Designing a minibinder against a methyl-accepting chemotaxis protein

The target is a methyl-accepting chemotaxis protein from Nostocales, possibly a single domain of it. Its site is a helical surface of hydrophobic side chains mixed with polar and charged ones.

Target sequence: MKRVQIEQENSEAKTGKLLQYLSENYQKAMTDATEFLKNTSNFLDISLEAVNKEINDLKTSGGATVESSHEAIQDGLVELRSLLTEIQG

Starting binder, 92 residues: EERRRERRENRKGIKDGLKSMKSLRKFVRSLPEDDELSRLMKKLYKKGPEVFAEHRVVLARSAVASGDEEAEEELEEAEEEYEEIVEELEEE

In silico complex, binder last:
């Protein structure tokens, strides 16, 4: 399929292109994509809160040597949040 | 004790989120290649499950280290799923 047809729809925002493609080709998947983005955002918030609390507990208990694993997870989650923000808006 | 319950709830939430992300794998693979938003969605799908699966392992490992015997089975499951996800990423 030539990609030009998707692009030609467009003075619209990046999100508009994705939704338009889904509408034309995958009606069922359109609901799934919206849910995917919402669920990912919610789970990122939950995950960041959880890892931040673990880091704080380790700082309070003096467990600095174990803290680095949780900080690596925190960094990954922050990167995912940045990516999700770019996708959504 | 309250912290153990919180940790279990957090691990469950991360597991559910990972399952939700994996259920859309076929959809994400069908997105067009030359669209910038589609590229970003594919990036999120590749990195997201890896990060969530690793987070699940780290949380389960911490729970086992703190004496939560019920977390031992969860740690095994989390490690197995993490390995599967890493193997899937190697298909690229």
């Amino acid at each position: 399929m030539k990609r030009v047809q998707i692009e030609q729809e467009n003075s619209e925002a990046k999100t508009g292109k994705l939704l338009q493609y889904l509408s034309e080709n995958y009606q069922k998947a359109m609901t799934d994509a919206t849910e995917f983005l919402k669920n990912t955002s919610n789970f990122l918030d939950i995950s960041l809160e959880a890892v931040n609390k673990e880091i704080n507990d380790l700082k309070t208990s003096g467990g600095a040597t174990v803290e680095s694993s949780h900080e690596a997870i925190q960094d990954g989650l922050v990167e995912l949040r940045s990516l999700l923000t770019e996708i959504q808006g | 004790e309250e912290r153990r319950r919180e940790r279990r709830e957090n691990r469950k939430g991360i597991k559910d989120g990972l399952k939700s992300m994996k259920s859309l794998r076929k959809f994400v693979r069908s997105l067009p290649e030359d669209d910038e938003l589609s590229r970003l969605m594919k990036k999120l799908y590749k990195k997201g499950p890896e990060v969530f699966a690793e987070h699940r392992v780290v949380l389960a490992r911490s729970a086992v280290a703190s004496g939560d015997e019920e977390a031992e089975e969860e740690l095994e499951e989390a490690e197995e799923e993490y390995e599967e996800i890493v193997e899937e990423l190697e298909e690229e």

Every structure and outcome here is a model's prediction, with no experimental measurement behind it. Each round edits the running best, initially the starting binder.

1. The binder's Phe52, in helix 2, rests against the target's Phe43, Leu44 and Leu77. What does F52A do? Result: It is predicted to improve binding and becomes the running best. Alanine touches only target Phe43, which binder Met21 now reaches too. Removing the ring may let the helices settle together more comfortably.

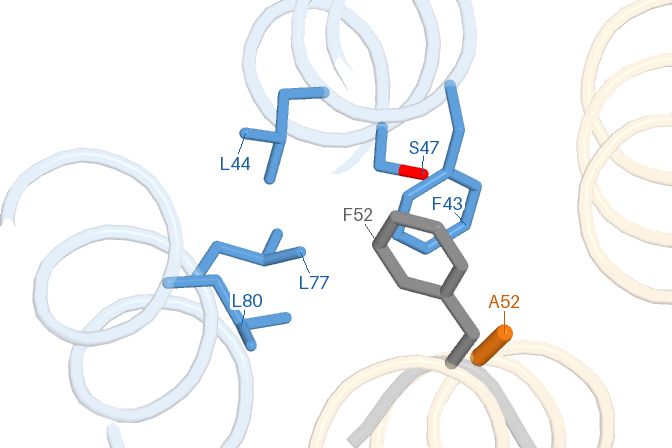
F52A near target Phe43, Leu44 and Leu77, with the old side chain gray, the new one orange and target residues blue. These views use one predicted model apiece and draw its polar contacts as dashes; a bond that most other predictions lack is treated as absent in the text.

2. In helix 1, binder Leu24 lies against target Glu35 and Phe36. How does the polar replacement L24N fare? Result: Predicted binding is greatly improved, and the edit is carried forward. Asparagine keeps target Phe36 and hydrogen-bonds to target Asn39, which also gains contacts with binder Ser20 and Met21. This network probably anchors helix 1.

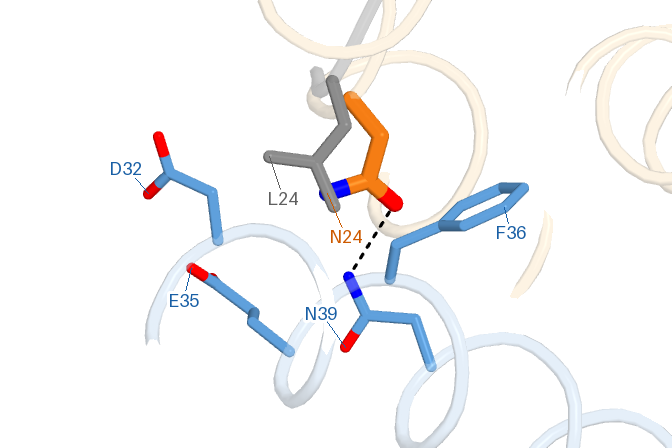
L24N beside target Glu35, Phe36 and Asn39.

3. In helix 2, binder Leu40 touches target Glu86 and Ile87, while binder Ser62 hydrogen-bonds to target His70. What follows from L40G with S62Q? Result: The pair is expected to hurt and is dropped. Glutamine adds a hydrogen bond to target Glu54, but glycine hardly reaches Ile87. Lost packing may outweigh the new bond, though neither edit is tried alone.

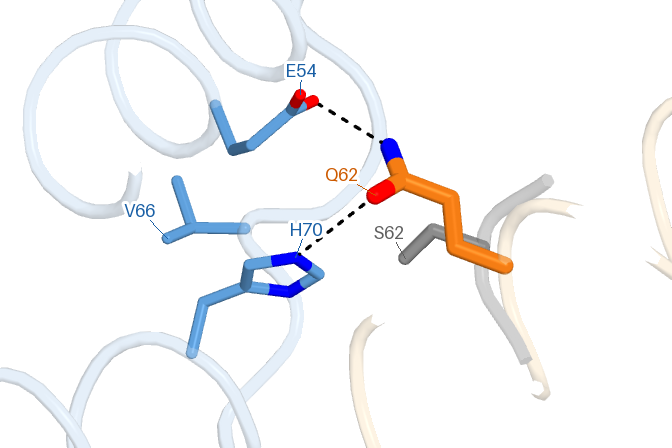
S62Q with target Glu54, Val66 and His70.

4. Binder Asn10, in helix 1, sits against target Ala50. What happens with the longer side chain of N10M? Result: Predicted binding is reduced, so asparagine stays. Methionine also reaches target Glu49 and Lys53, but binder Asn24 loses its bond to target Asn39. The added bulk may disturb contacts farther along the helix.

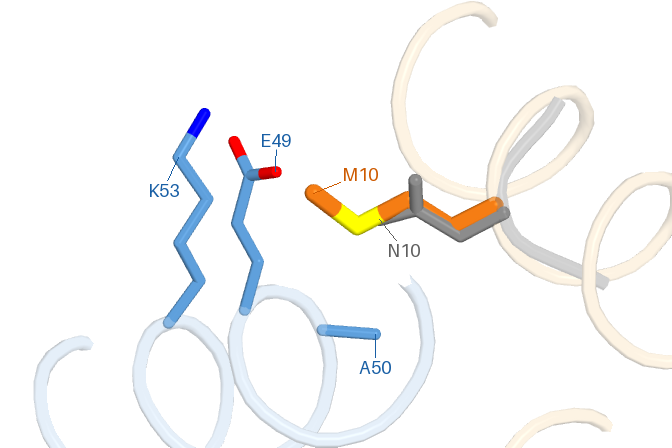
N10M near target Glu49, Ala50 and Lys53.

5. Binder Lys43, in helix 2, leans on target Leu83. What does an aromatic ring do here, through K43W? Result: It is predicted to impair binding severely and is rejected. Tryptophan still meets only Leu83, while binder Lys47 loses its salt bridge to target Glu79. The ring plausibly pushes neighboring contacts out of place.

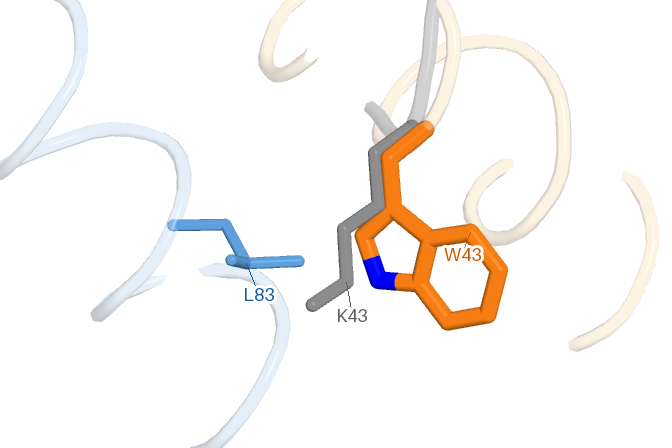
K43W beside target Leu83.

6. Binder Glu6, in helix 1, forms a salt bridge with target Lys53, and binder Ser62 bonds to target His70. What of E6V with S62T? Result: The design is less likely to bind, by the model, and is set aside. Threonine keeps the bond and adds target Val66, but valine has no steady partner, and binder Arg7 loses target Asp57. Weaker charge pairing may contribute, though either edit could be responsible.

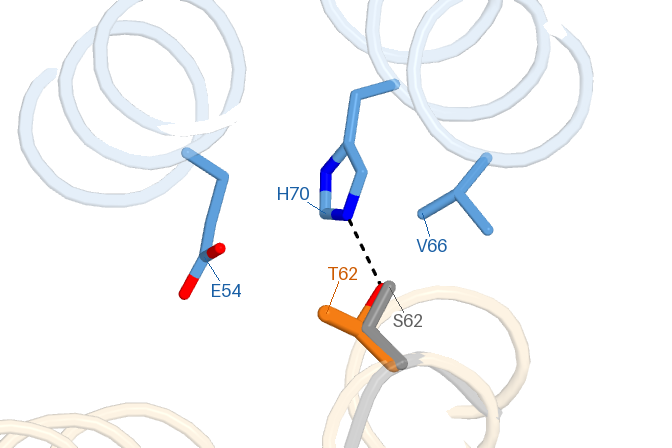
S62T with target Glu54, Val66 and His70.

7. How does E6Q alone fare, removing the binder charge that pairs with target Lys53? Result: Predicted binding is essentially unchanged, and the running best stands. Glutamine only grazes Lys53, and binder Ser62 loses its bond to target His70, suggesting that neither interaction is essential.

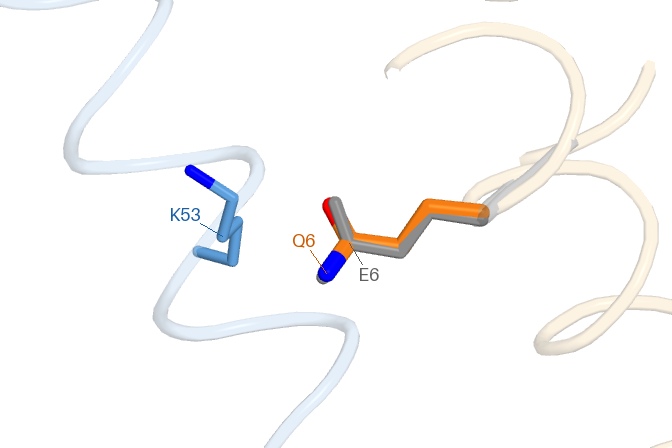
E6Q beside target Lys53.

8. Binder Met21, in helix 1, nestles among target Asn39, Thr40 and Phe43, while binder Lys43 touches target Leu83. What comes of M21Q with K43V? Result: Together they are predicted to diminish binding sharply, and neither is kept. Valine retains Leu83. Glutamine hydrogen-bonds to Thr40 but leaves Phe43, and the binder's hydrogen bonds to Asn39 disappear. Helix 1 may be unseated, although valine's poor fit to helices could also matter.

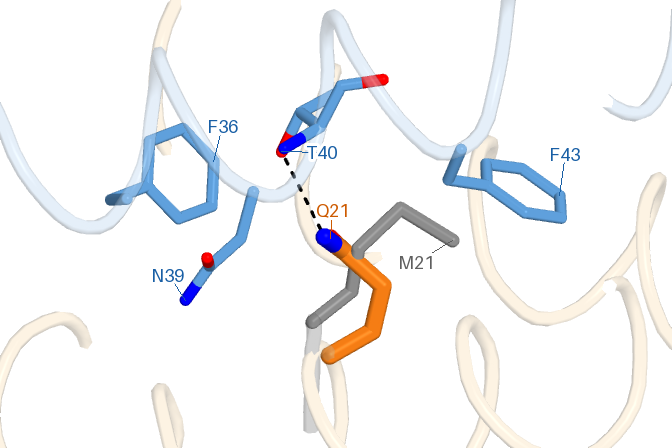
M21Q among target Phe36, Asn39, Thr40 and Phe43.

9. In helix 1, binder Gly17 scarcely reaches target Phe43, and binder Ser20 meets target Asn39 through packing and a backbone hydrogen bond. What do G17S and S20A bring? Result: They are predicted to boost binding, and both join the running best. Binder Ser17 and Val51 now press on Phe43, while alanine preserves the Asn39 contacts. Better filling and a steadier helix are plausible reasons, but the edits' shares cannot be separated.

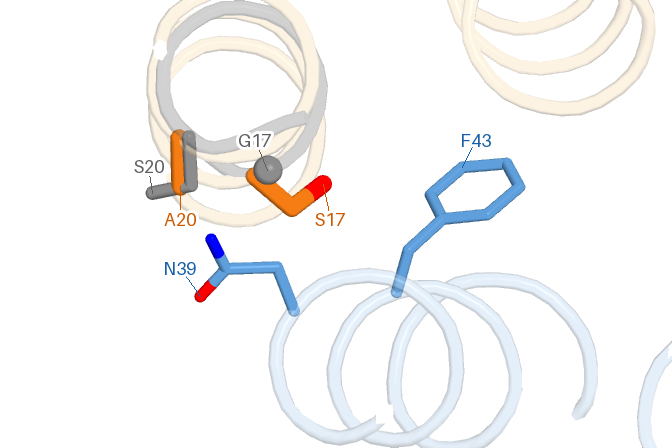
G17S and S20A near target Asn39 and Phe43.

10. Binder Val51, in helix 2, contacts target Phe43, Gly76 and Leu77. Does swapping a methyl for a hydroxyl through V51T matter? Result: The edit is expected to hurt, so valine remains. Threonine keeps Phe43 and Leu77 but loses Gly76. Its hydroxyl probably sheds water in this nonpolar patch without gaining a bond to the target.

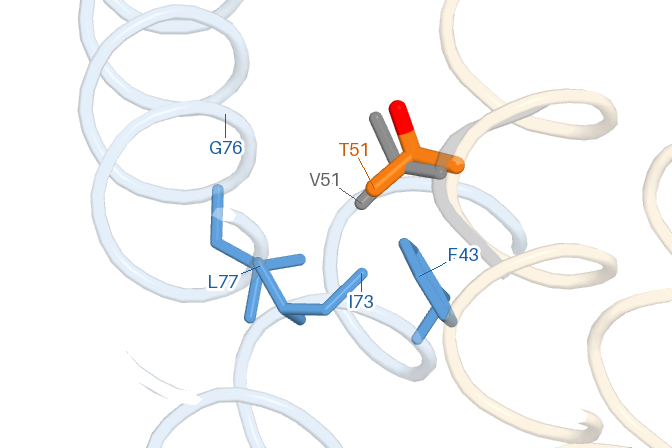
V51T among target Phe43, Gly76 and Leu77.

11. Binder Asn24 touches target Phe36 and bonds to target Asn39, while binder Leu37, in helix 2, meets target Ile87. How do N24L and L37R fare? Result: Predicted binding is greatly reduced, and both are discarded. Arginine adds a hydrogen bond to the Ile87 backbone, but leucine, back against target Glu35 and Phe36, cannot bond to Asn39. Round 2 suggests that this reversal is costly; arginine's own effect is unknown.

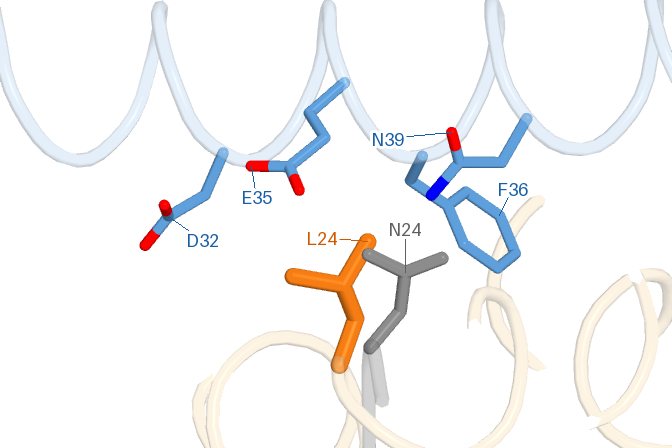
N24L beside target Glu35, Phe36 and Asn39.

12. What if K43E reverses the charge of binder Lys43, which rests on target Leu83? Result: Predicted binding is about the same, and lysine is retained. Glutamate also rests on Leu83. Set beside round 5, this suggests that shape matters more than charge here.

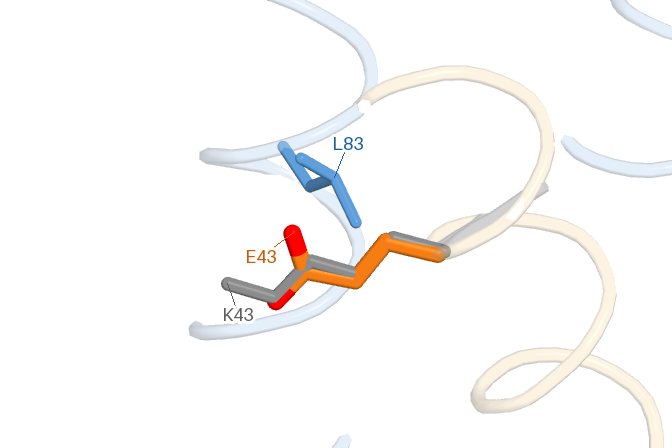
K43E beside target Leu83.

13. Binder Phe27, in helix 1, covers target Asp32, Ala33 and Phe36; binder Met41, in helix 2, touches target Phe36 and Ile87. What happens when F27S and M41A shrink both? Result: The design is far less likely to bind, by the model, and is dropped. Serine hydrogen-bonds to Asp32, and alanine meets target Ala33 and Leu37. Both leave Phe36, and the bonds to target Asn39 vanish, losses that probably explain the joint effect.

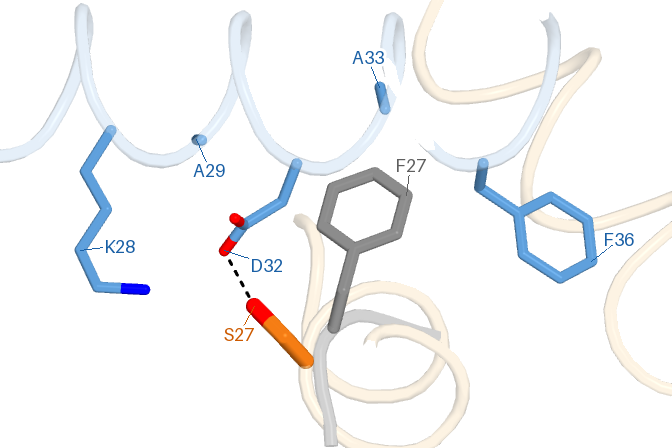
F27S near target Asp32, Ala33 and Phe36.

14. Binder Gly48, in helix 2, just brushes target Phe43 and Leu80. What does adding a side chain through G48S do? Result: It is predicted to impair binding, so glycine stays. Serine only skims those residues and target Thr40, while binder Ile14 loses target Ser47. Space may be tight, but the contacts offer no clear explanation.

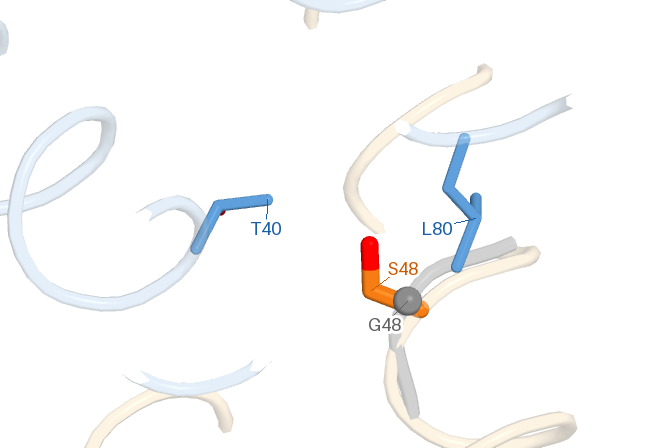
G48S near target Thr40 and Leu80.

15. Binder Leu44, in helix 2, sits among target Phe36, Thr40, Leu80, Leu83, Leu84 and Ile87. How does L44N fare? Result: Predicted binding is reduced, and leucine is kept. Asparagine bonds to Thr40 and retains Phe36 and Ile87, but loses the target leucines. Unlike at binder position 24, a hydrogen bond apparently cannot repay the lost packing.

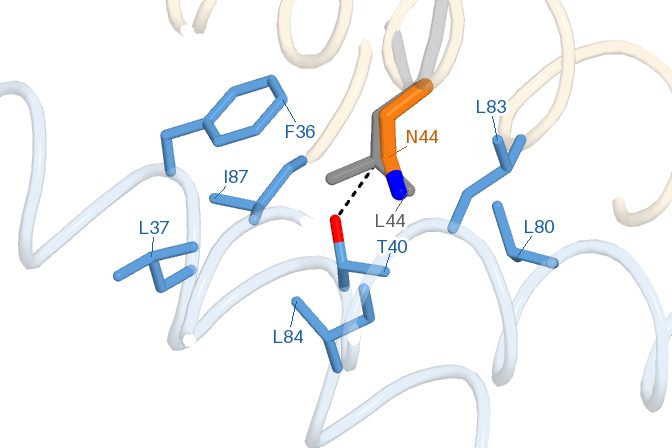
L44N among target Phe36, Thr40, Leu80, Leu83, Leu84 and Ile87.

16. Binder Phe27 lies on target Asp32, Ala33 and Phe36. What does the polar ring of F27H do there? Result: It is expected to hurt badly and is not adopted. Histidine shifts to target Lys28 and Ala29 and hydrogen-bonds to Asp32, leaving Ala33 and Phe36. The position seems to need hydrophobic character, which a ring alone does not guarantee.

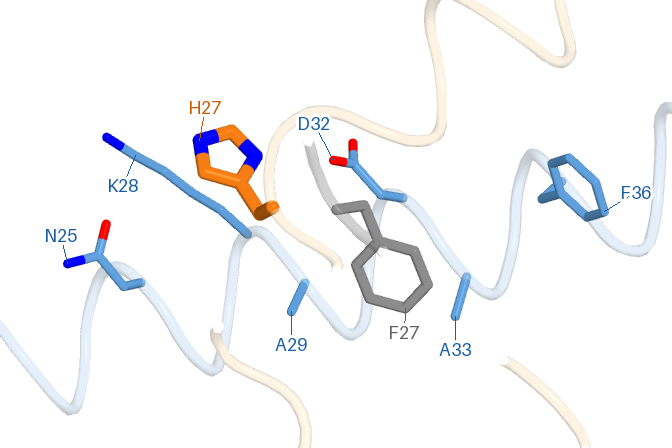
F27H near target Lys28, Ala29, Asp32 and Phe36.

17. With binder Phe27 on target Asp32, Ala33 and Phe36, and binder Leu44 in the target's leucine-rich patch, what follows from F27D with L44I? Result: The pair is predicted to diminish binding greatly and is rejected. Aspartate puts a negative charge beside Asp32, while isoleucine gains target Leu37 but loses target Thr40 and Leu80. Repulsion and the missing ring are likely contributors, though isoleucine's part is unresolved.

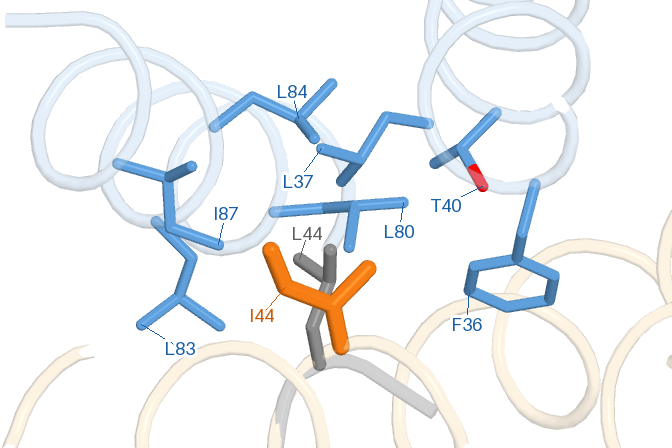
L44I among target Phe36, Leu37, Leu83, Leu84 and Ile87.

18. Binder Glu54, in helix 2, lies against target Ile73. Does neutralizing it through E54Q make a difference? Result: Predicted binding holds roughly level, and the running best stands. Glutamine makes the same contact, which presumably depends on the carbon chain that both residues share.

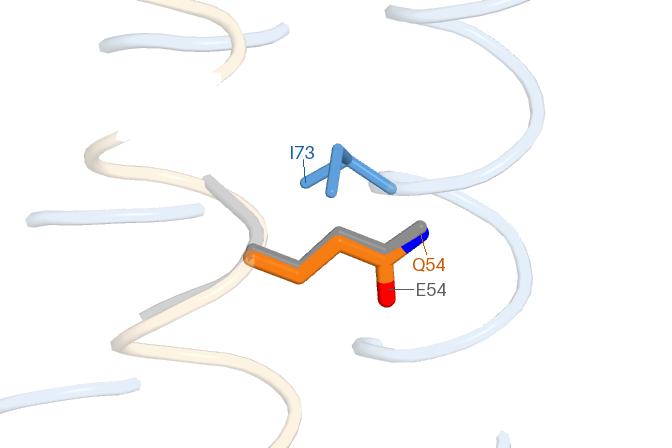
E54Q beside target Ile73.

The overall best design comes from round 9 and carries G17S, S20A, L24N and F52A. Its predicted binding is much improved over the start, and the model is confident in its interface.

Final sequence: EERRRERRENRKGIKDSLKAMKSNRKFVRSLPEDDELSRLMKKLYKKGPEVAAEHRVVLARSAVASGDEEAEEELEEAEEEYEEIVEELEEE

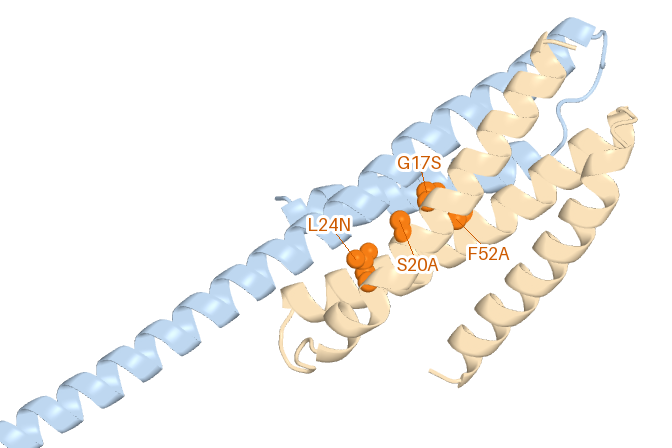
The final complex, with the target pale blue, the binder pale orange and side chains that differ from the start as orange spheres.

So what does this target want from a binder? The predictions favor hydrophobic cover for target Phe36, Phe43 and the nearby leucines, supplied by binder Met21, Phe27, Leu44 and Val51. They also favor asparagine at binder position 24, hydrogen-bonded to target Asn39, and small residues nearby: binder Ala52, Gly48, and Ser17 together with Ala20.

Charge appears to matter little at binder positions 6, 43 and 54. The predictions argue against added bulk at binder positions 10, 43 and 52, and against polar replacements at 44, 51 and especially 27. On this surface, they favor a new hydrogen bond when the hydrophobic packing beside it survives.